# Substitutions in a minibinder for a flavodoxin domain-containing protein

The target is a flavodoxin domain-containing protein from Eubacteriales, or possibly one domain of it.

Target sequence: MEKTLVIYKSNTGFAEKYAKWLSEELNCDLLNYENRNTINWSDYEAVIYGGGIYAGSINGIDWLKSKLPELKNKKVVVYATGAMPADAPETKEAMEKNFTEAEAAQVKSFFLHSGLCYEKMAFKHKLMMKMFCKMLKTKNPQTYQILRLSFDHTSKEALKPLLAYINGNEQRG

Starting binder: DDDDLDDFDSGIFLMMGKFMRENNFTADSLIDEFPDDEDLEDLTRDEIRDLFEDLLDEVRRAYRRSQRRRR

The predicted pose of the binder on its target:
Amino acid sequence: MEKTLVIYKSNTGFAEKYAKWLSEELNCDLLNYENRNTINWSDYEAVIYGGGIYAGSINGIDWLKSKLPELKNKKVVVYATGAMPADAPETKEAMEKNFTEAEAAQVKSFFLHSGLCYEKMAFKHKLMMKMFCKMLKTKNPQTYQILRLSFDHTSKEALKPLLAYINGNEQRG
Amino acid sequence: DDDDLDDFDSGIFLMMGKFMRENNFTADSLIDEFPDDEDLEDLTRDEIRDLFEDLLDEVRRAYRRSQRRRR
């Protein structure tokens, strides 16, 4: 049985929610990004890093990239949480921009649909959402209806491809 | 400190950036649609316009950066 570490960086709670579910399913160690400097990599054969996708990158990903040389003989998985569905063009675009070609050869990435929590947003981000929703109300009413209120689309079912990969059953896309 | 948008959802952000390019929104066009917003009630109209201009500019800059290839 491989020893696995799940590390998460979560501002609005969605990446943490998935990390806790992964820890339960894999019966593995779980660590908040804040404690990342306590890690002994030799204890683990697999590492899962999770964060929200923000402004074209996964939150905290530069730190994980700096550790990749120490992780060459291990499974390295990254998951990213985002409010839009996995098949949305915007989600696909956001996922494509996180890794160089060399890094993508070492890291297996997954997108996990999450949600939108206005109650936990910083004021500036809440105001940006108000602006965007106002523009959408007339130009794209369907998207407006989706984004106007907080929602949570997290799902344990979304974890199945990641779990299959960690347990040795790779998914080819 | 990093970009103020570091904690903003990338999928929504990309949608916003594309939408703004296609629709040419300005701060003035948006201010008239927020006359009684609780989050803005302590601000003057000039302060609200400046805030919206700053937010629109940040989205445009970050969107342009997101469209560049990484090495």
């Amino acid at each position: 049985m491989e020893k696995t570490l799940v590390i998460y960086k979560s501002n609005t709670g969605f990446a943490e929610k998935y990390a806790k579910w992964l820890s339960e399913e894999l019966n593995c160690d779980l660590l908040n990004y804040e404690n990342r400097n306590t890690i002994n990599w030799s204890d683990y054969e697999a590492v899962i890093y999770g964060g929200g996708i923000y402004a074209g990158s996964i939150n905290g990903i530069d730190w994980l990239k700096s550790k990749l040389p120490e992780l060459k003989n291990k499974k390295v998985v990254v998951y990213a949480t985002g409010a839009m569905p996995a098949d949305a063009p915007e989600t696909k675009e956001a996922m494509e921009k996180n890794f160089t070609e060399a890094e993508a050869a070492q890291v297996k990435s997954f997108f996990l649909h999450s949600g939108l929590c206005y109650e936990k947003m910083a004021f500036k981000h809440k105001l940006m959402m108000k602006m965007f929703c106002k523009m959408l109300k007339t130009k794209n009413p369907q998207t407006y209806q989706i984004l106007r209120l907080s929602f949570d689309h997290t799902s344990k079912e979304a974890l199945k491809p990641l779990l299959a990969y960690i347990n040795g059953n790779e998914q080819r896309g | 400190d990093d970009d103020d948008l570091d904690d903003f959802d990338s999928g929504i952000f990309l949608m916003m950036g594309k939408f703004m390019r296609e629709n040419n929104f300005t701060a003035d066009s948006l201010i008239d649609e927020f006359p009684d917003d609780e989050d803005l009630e302590d601000l003057t109209r000039d302060e609200i316009r400046d805030l919206f201009e700053d937010l629109l500019d940040e989205v445009r800059r970050a969107y342009r950066r997101s469209q560049r290839r990484r090495r």

All structures here are predicted, and every verdict on binding comes from computing on those structures, not from measurement.

## The binder's first helix

What does Met15Asp/Asp37Thr/Phe52Val do to the starting binder? It is predicted to destabilize the complex greatly, and no reliable pose emerges. Originally, Met15 packs against target Met84, Glu90, Phe132 and Thr143, loop residue Asp37 pairs with target Lys130, and third-helix Phe52 covers target Leu127 and Met131. A carboxylate probably suits Met15's largely nonpolar site badly, but any of the substitutions could contribute. The start remains the running best.

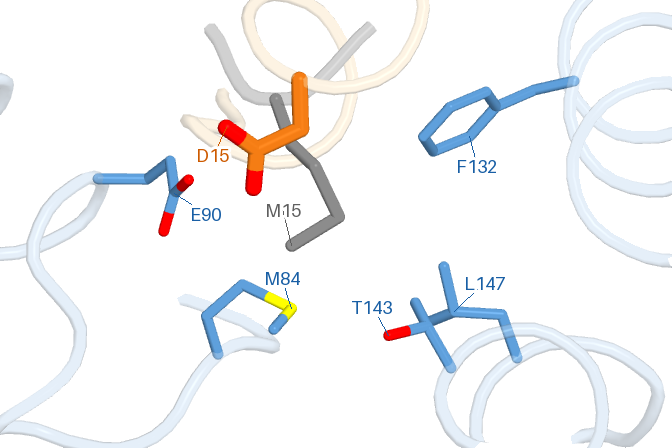
Met15Asp, laid onto the earlier pose near target Met84, Glu90 and Phe132, with the old side chain gray, the new one orange and target residues blue. Throughout, dashed lines are the polar contacts of just the one model drawn; the text follows the consensus of the predictions, so the two can differ.

How does Gly11Tyr/Ile12Tyr/Met15Val, all in the first helix, fare? It is a far poorer predicted binder. Tyr11 reaches target Met84 and Glu90, but Tyr12 loses Ile12's contacts with target Met84, Leu116, Met129 and Phe132, and Val15 only grazes Phe132. The pose shifts, breaking backbone hydrogen bonds to target Ile53 and Ala55. This helix face seems sensitive to side-chain size.

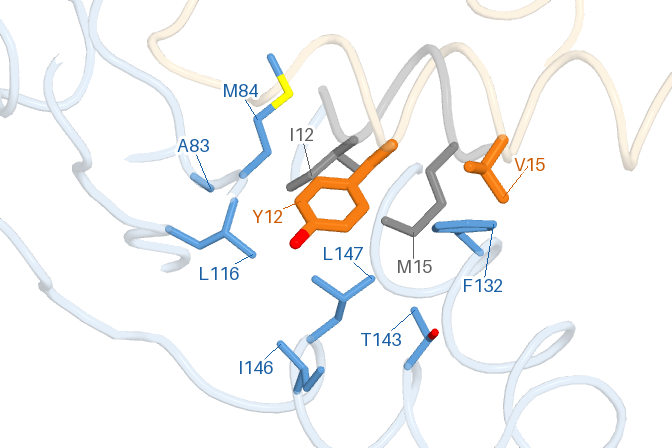
Ile12Tyr and Met15Val, with target Ala83, Met84, Phe132 and Leu147.

## The binder's loops and third helix

What happens with Asp7Lys, in the N-terminal loop? It is predicted to be beneficial, and the design becomes the running best. Aspartate hardly reaches the target, whereas lysine packs against target Tyr54, plausibly because its long carbon chain can lie along the ring. Binder Arg70 also gains a salt bridge to target Glu93.

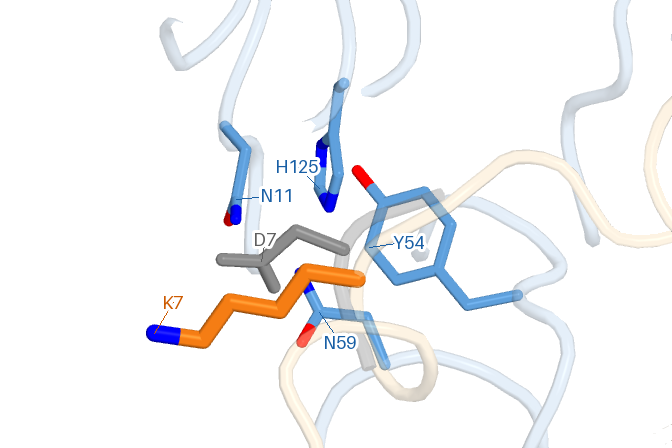
Asp7Lys, with target Asn11, Tyr54 and His125.

Does Leu51Ile/Phe52Met, in the third helix, matter? It is predicted to be neutral and is not kept. Ile51 still touches target Leu127, while Met52 keeps target Met131 but gives up Leu127. This patch apparently accepts other sizeable hydrophobic side chains.

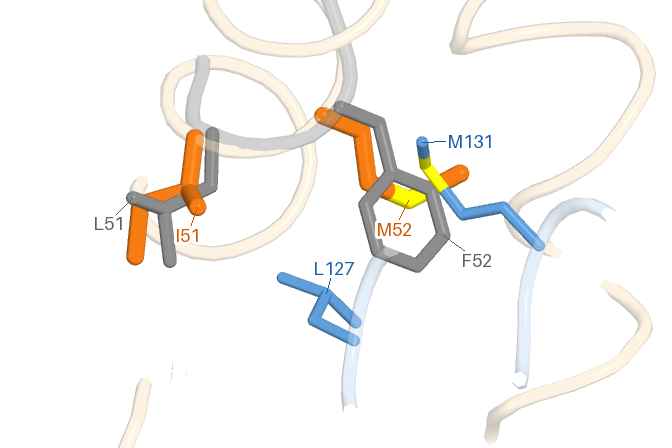
Leu51Ile and Phe52Met, with target Leu127 and Met131.

What about Gly11Pro/Phe34Met/Phe52Met? This combination is predicted to be strongly deleterious. Pro11 touches target Ile53, and Met52 keeps Phe52's partners. In the loop after the second helix, Met34 retains target Lys130 but trades Lys134 for Leu127 and Met131, while binder Asp37 and Asp39 stop packing against Lys130. Removing both aromatic rings may loosen this region, though the contacts do not clearly explain so large a drop.

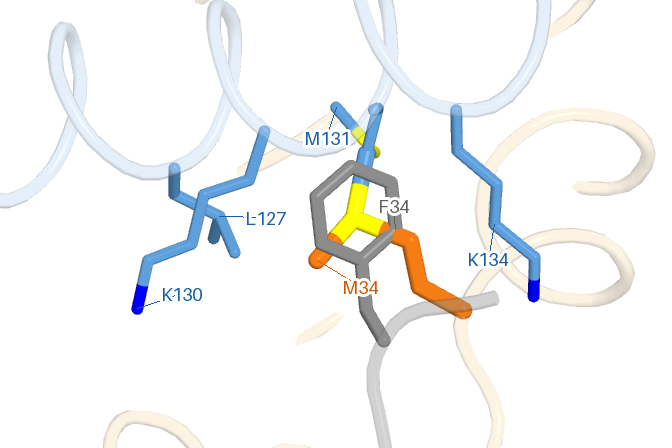
Phe34Met, with target Leu127, Lys130, Met131 and Lys134.

How does Asn23Tyr, just past the first helix, compare with the running best? Predicted binding is essentially unchanged, so asparagine stays. The ring packs against target Lys139, which asparagine only brushes, but contact with a flexible lysine may be worth little.

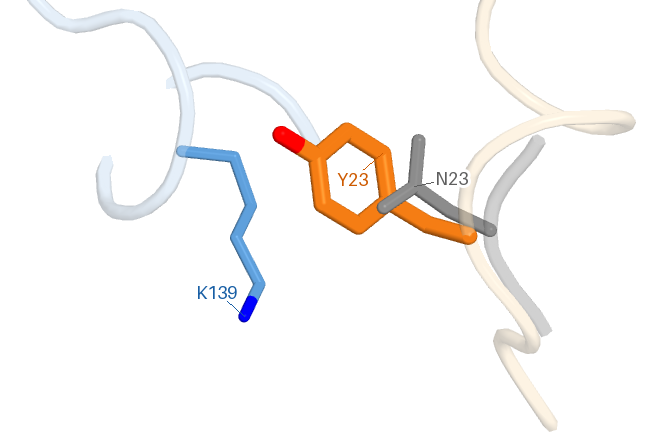
Asn23Tyr, with target Lys139.

## Where the N-terminal loop meets the first helix

What does Gly11Pro do alone? It is predicted to be neutral and is set aside. Glycine scarcely touches target Met84 and Glu90, while proline packs against both, along with target Ile53, Thr91 and Ala94. Proline is generally comfortable in a helix's first turn, yet its added contacts bring no evident gain here.

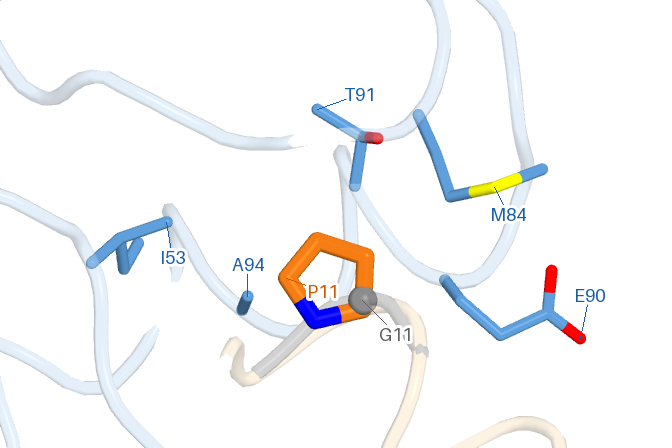
Gly11Pro, with target Ile53, Met84, Glu90, Thr91 and Ala94.

And Gly11Val? This design is a much poorer predicted binder. Valine reaches target Ile53, Met84 and Glu90, but the pose moves and binder Ile12 loses target Ala83 and Met84. Since both glycine and proline fit, the likely problem is shape: valine's branches may push the helix away where proline's compact ring does not.

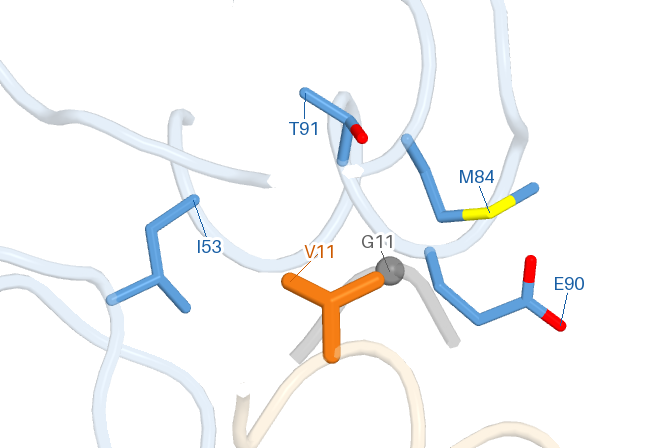
Gly11Val, with target Ile53, Met84, Glu90 and Thr91.

What follows from Phe8Trp/Met16Ile? The pair is predicted to destabilize the complex severely. Trp8 gains target Met121 and a hydrogen bond to target His125, but loses Phe8's packing on target Met128 and its backbone bond to target Ala55. Ile16 keeps Met16's partners, target Met128 and Phe132. The pose shifts, perhaps to accommodate the larger ring, although neither substitution is tested alone.

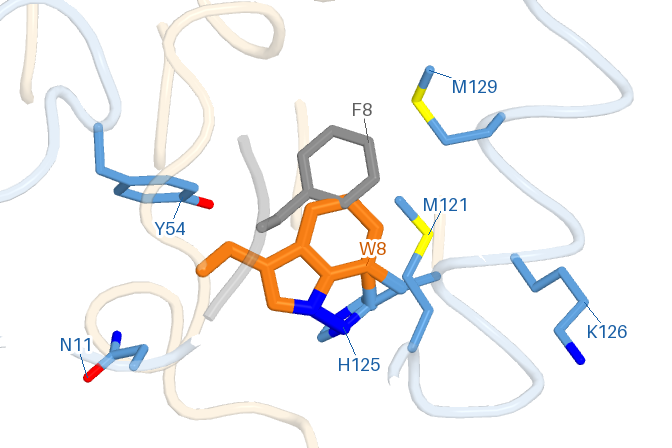
Phe8Trp, with the old binder laid onto the new pose, beside target Met121, His125 and Met129.

How does Lys7Asp/Leu51Ala fare? It is predicted to be highly deleterious. Asp7 gives up target Tyr54 and only skims the target loop from Ser10 to Gly13, while Ala51 nearly loses target Leu127. The reversal at position 7 undoes an earlier gain, and alanine is probably too short to do the packing that leucine or isoleucine does at 51.

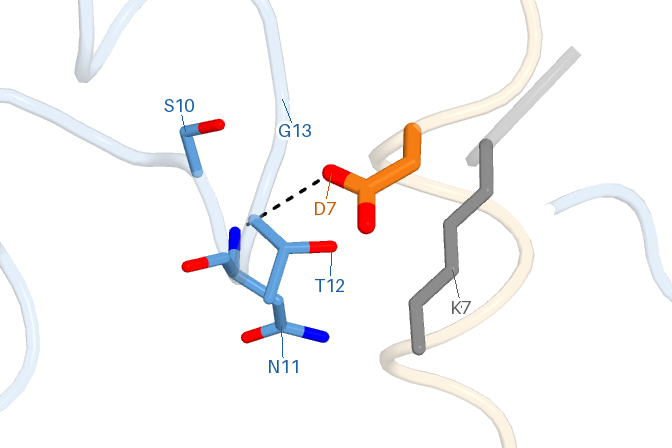
Lys7Asp, with the old binder laid onto the new pose, beside target Ser10, Asn11, Thr12 and Gly13.

## The third helix and the N-terminal region

What is the effect of Asp4Glu/Leu55Ile? It is predicted to stabilize the complex, making this the running best. Glu4 keeps a backbone hydrogen bond to target His125 but loses the salt bridge to target Lys124. Ile55 also leaves Lys124 while holding target Leu127, Met128 and Met131. Nearby, binder Leu5 gains Lys124 and His125, and binder Phe8 reaches target Met121. The benefit may come from a better-seated loop, since the substituted residues themselves gain no partners.

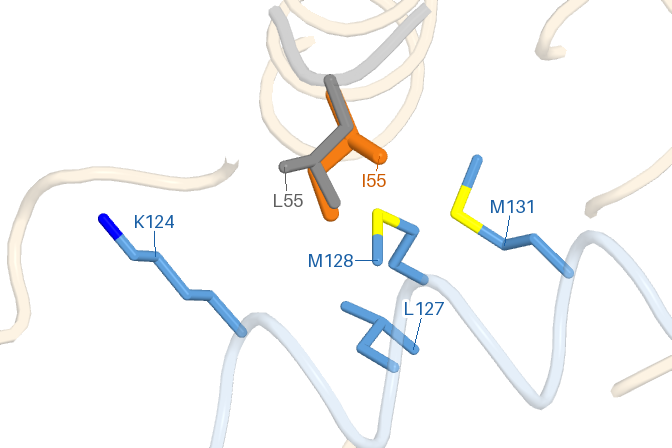
Leu55Ile, with target Lys124, Leu127, Met128 and Met131.

What about Gly11Pro/Phe13Val/Ser66His on this background? The design is a better predicted binder and takes over as the running best. Pro11 fills the same site as it does alone, and Val13 touches target Ala55 where phenylalanine touched target Met128. Late in the third helix, His66 packs on target Glu93 and Ala94, whereas serine only grazed target Lys97. Binder Asp6 also gains a backbone bond to target Gly56. Proline alone was neutral earlier, so the gain may need the other substitutions or the new background.

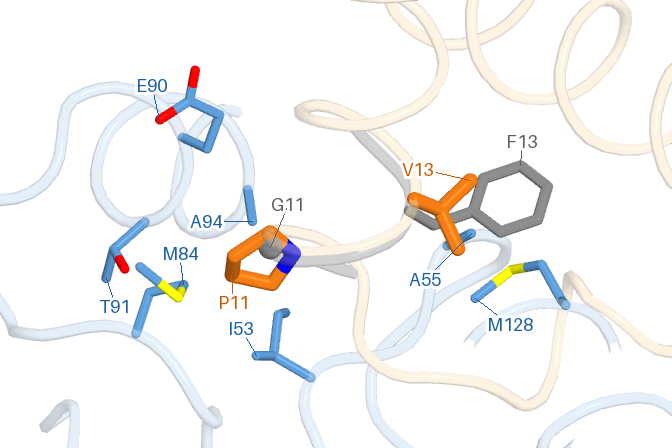
Gly11Pro and Phe13Val, with target Ile53, Ala55, Met84, Glu90 and Met128.

Does Arg70Leu, near the C-terminus, make a difference? It is predicted to be neutral, and arginine is retained. Leucine packs against target Glu93 and Glu96 but cannot form arginine's salt bridges with them. Those ion pairs probably contribute little, as is common where water competes for the charges.

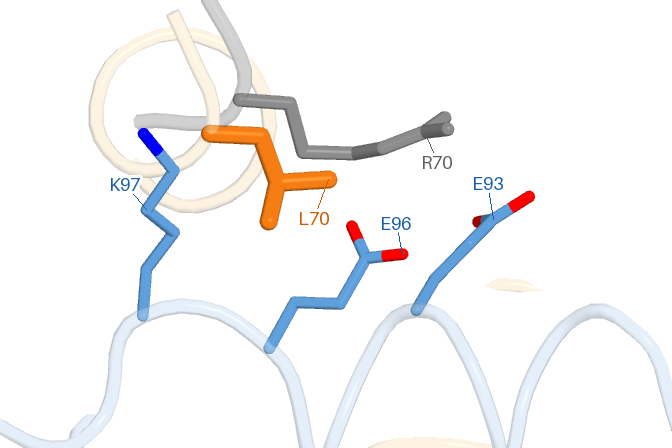
Arg70Leu, with target Glu93, Glu96 and Lys97.

## The binder's phenylalanines and their neighbours

How does Phe8Ile/Phe19Tyr compare? It is a poorer predicted binder. Ile8 keeps the backbone bond to target Ala55 but no longer reaches target Met121 or Met129. In the first helix, Tyr19 hydrogen-bonds to target Asn140 while losing target Phe132 and Met135. Both positions give up hydrophobic packing, which the new bond apparently does not repay.

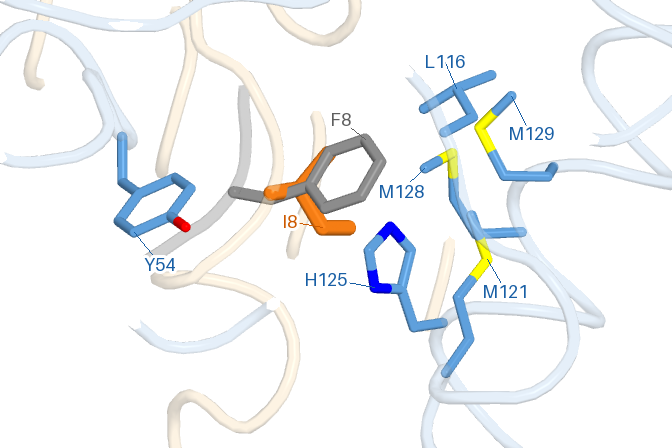
Phe8Ile, with target Met121, His125, Met128 and Met129.

What does Phe34Met do by itself? It is predicted to be deleterious. Methionine touches the same target residues, Lys130, Met131 and Lys134, so a change of partners cannot explain the result. A rigid, flat ring may cover them better, though the distant N-terminal loop also loses contacts with target Tyr54 and Gly56.

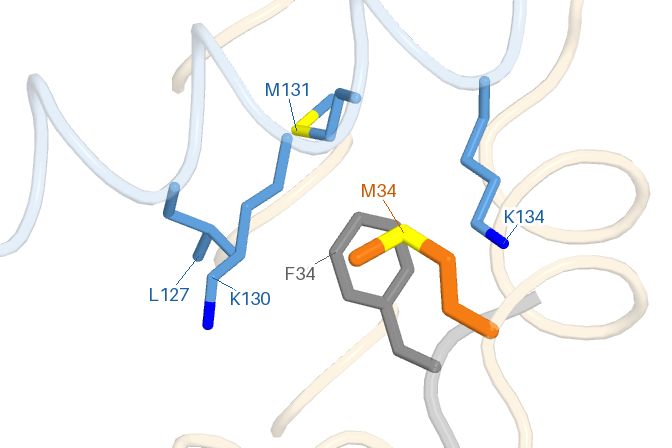
Phe34Met, with target Lys130, Met131 and Lys134.

What comes of Lys18Arg/Phe19Val/Asn23Tyr? It is predicted to destabilize the complex. Arg18 keeps a salt bridge to target Glu90 but not to Glu93. Val19 still touches target Phe132, Met135 and Leu136 but falls short of Lys139, and Tyr23 packs on that lysine where asparagine now hydrogen-bonds to it. Asn23Tyr was neutral earlier, which casts suspicion on the other substitutions.

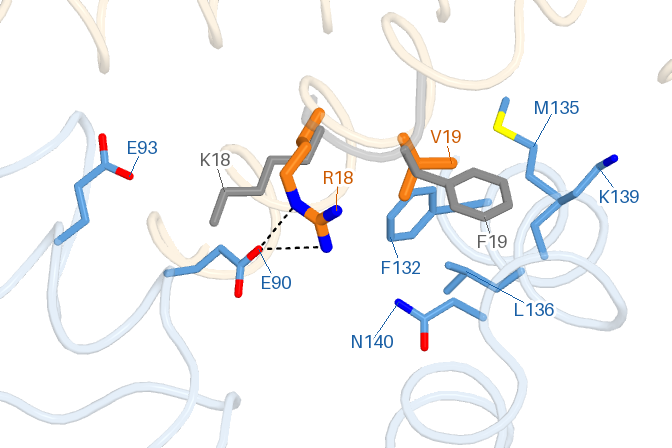
Lys18Arg and Phe19Val, with target Glu90, Glu93, Phe132, Met135 and Lys139.

How does Asp6Glu/Leu14Val fare? The pair is predicted to be neutral and is not adopted. Glu6 exchanges the backbone bond to target Gly56 for packing on target Ala55, and Val14 keeps target Glu90 but loses Ala94. Binder Lys7 also leaves target Tyr54, and binder Phe8 loses its bond to Ala55, while binder Ser10 gains contacts with Ala55 and Gly56. The loop seems to have alternative arrangements of similar value.

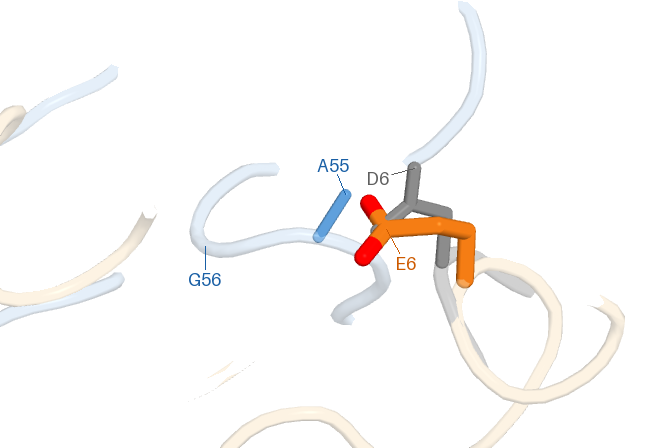
Asp6Glu, with target Ala55 and Gly56.

What does Lys18Arg do alone? Predicted binding stays about level, and lysine is kept. Arginine again pairs with target Glu90 only, giving up the bridge to Glu93, so either cation appears adequate. By inference, Phe19Val is the likeliest cause of the loss when Lys18Arg and Asn23Tyr accompany it.

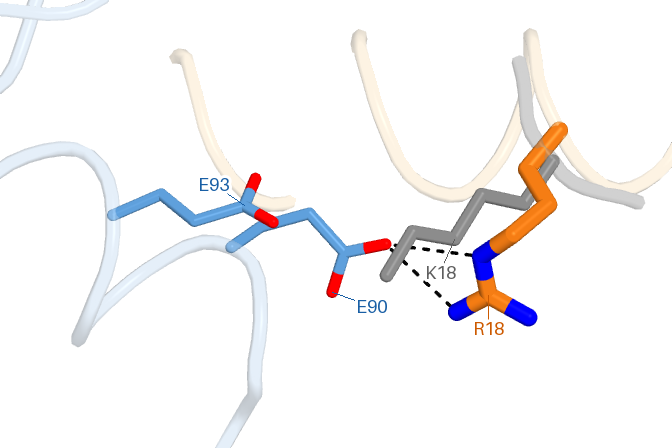
Lys18Arg, with target Glu90 and Glu93.

## The whole interface

The overall best design carries Asp4Glu/Asp7Lys/Gly11Pro/Phe13Val/Leu55Ile/Ser66His. It is a far better predicted binder than the start, and its interface is modelled with confidence.

Final binder: DDDELDKFDSPIVLMMGKFMRENNFTADSLIDEFPDDEDLEDLTRDEIRDLFEDILDEVRRAYRRHQRRRR

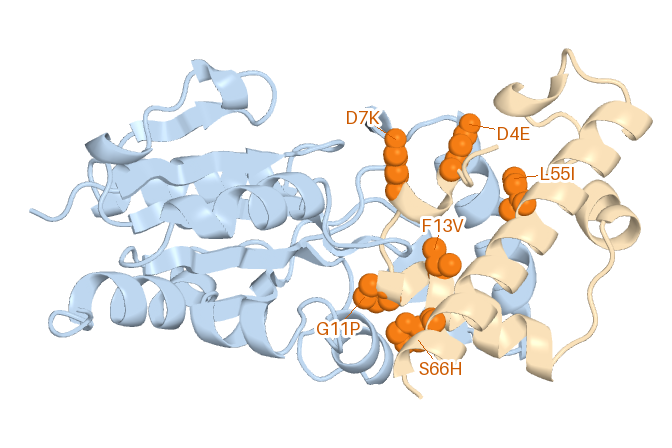
The final complex, with the target pale blue, the binder pale orange and side chains that differ from the start as orange spheres.

The predictions favor hydrophobic coverage of the target's methionine-rich helix and neighbouring Met84. Binder Phe8, Ile12, Met15, Met16 and Phe19 supply much of it, and every design altering one of them fares worse, though always in combination with another substitution. Phenylalanine is preferred to methionine at binder position 34. Positions 51, 52 and 55 appear to need substantial nonpolar side chains against target Leu127 and Met131, with some freedom of shape.

Around target Ile53 to Gly56, the models favor backbone hydrogen bonds from the binder's loop and first helical turn, lysine over aspartate at position 7, and glycine or proline at 11. The tested swaps at positions 18, 23 and 70 matter little on their own. The predictions argue against valine at 11 and, less directly, against larger rings at 8 or 12, charge at 15, and shortened side chains at 15, 19 or 51.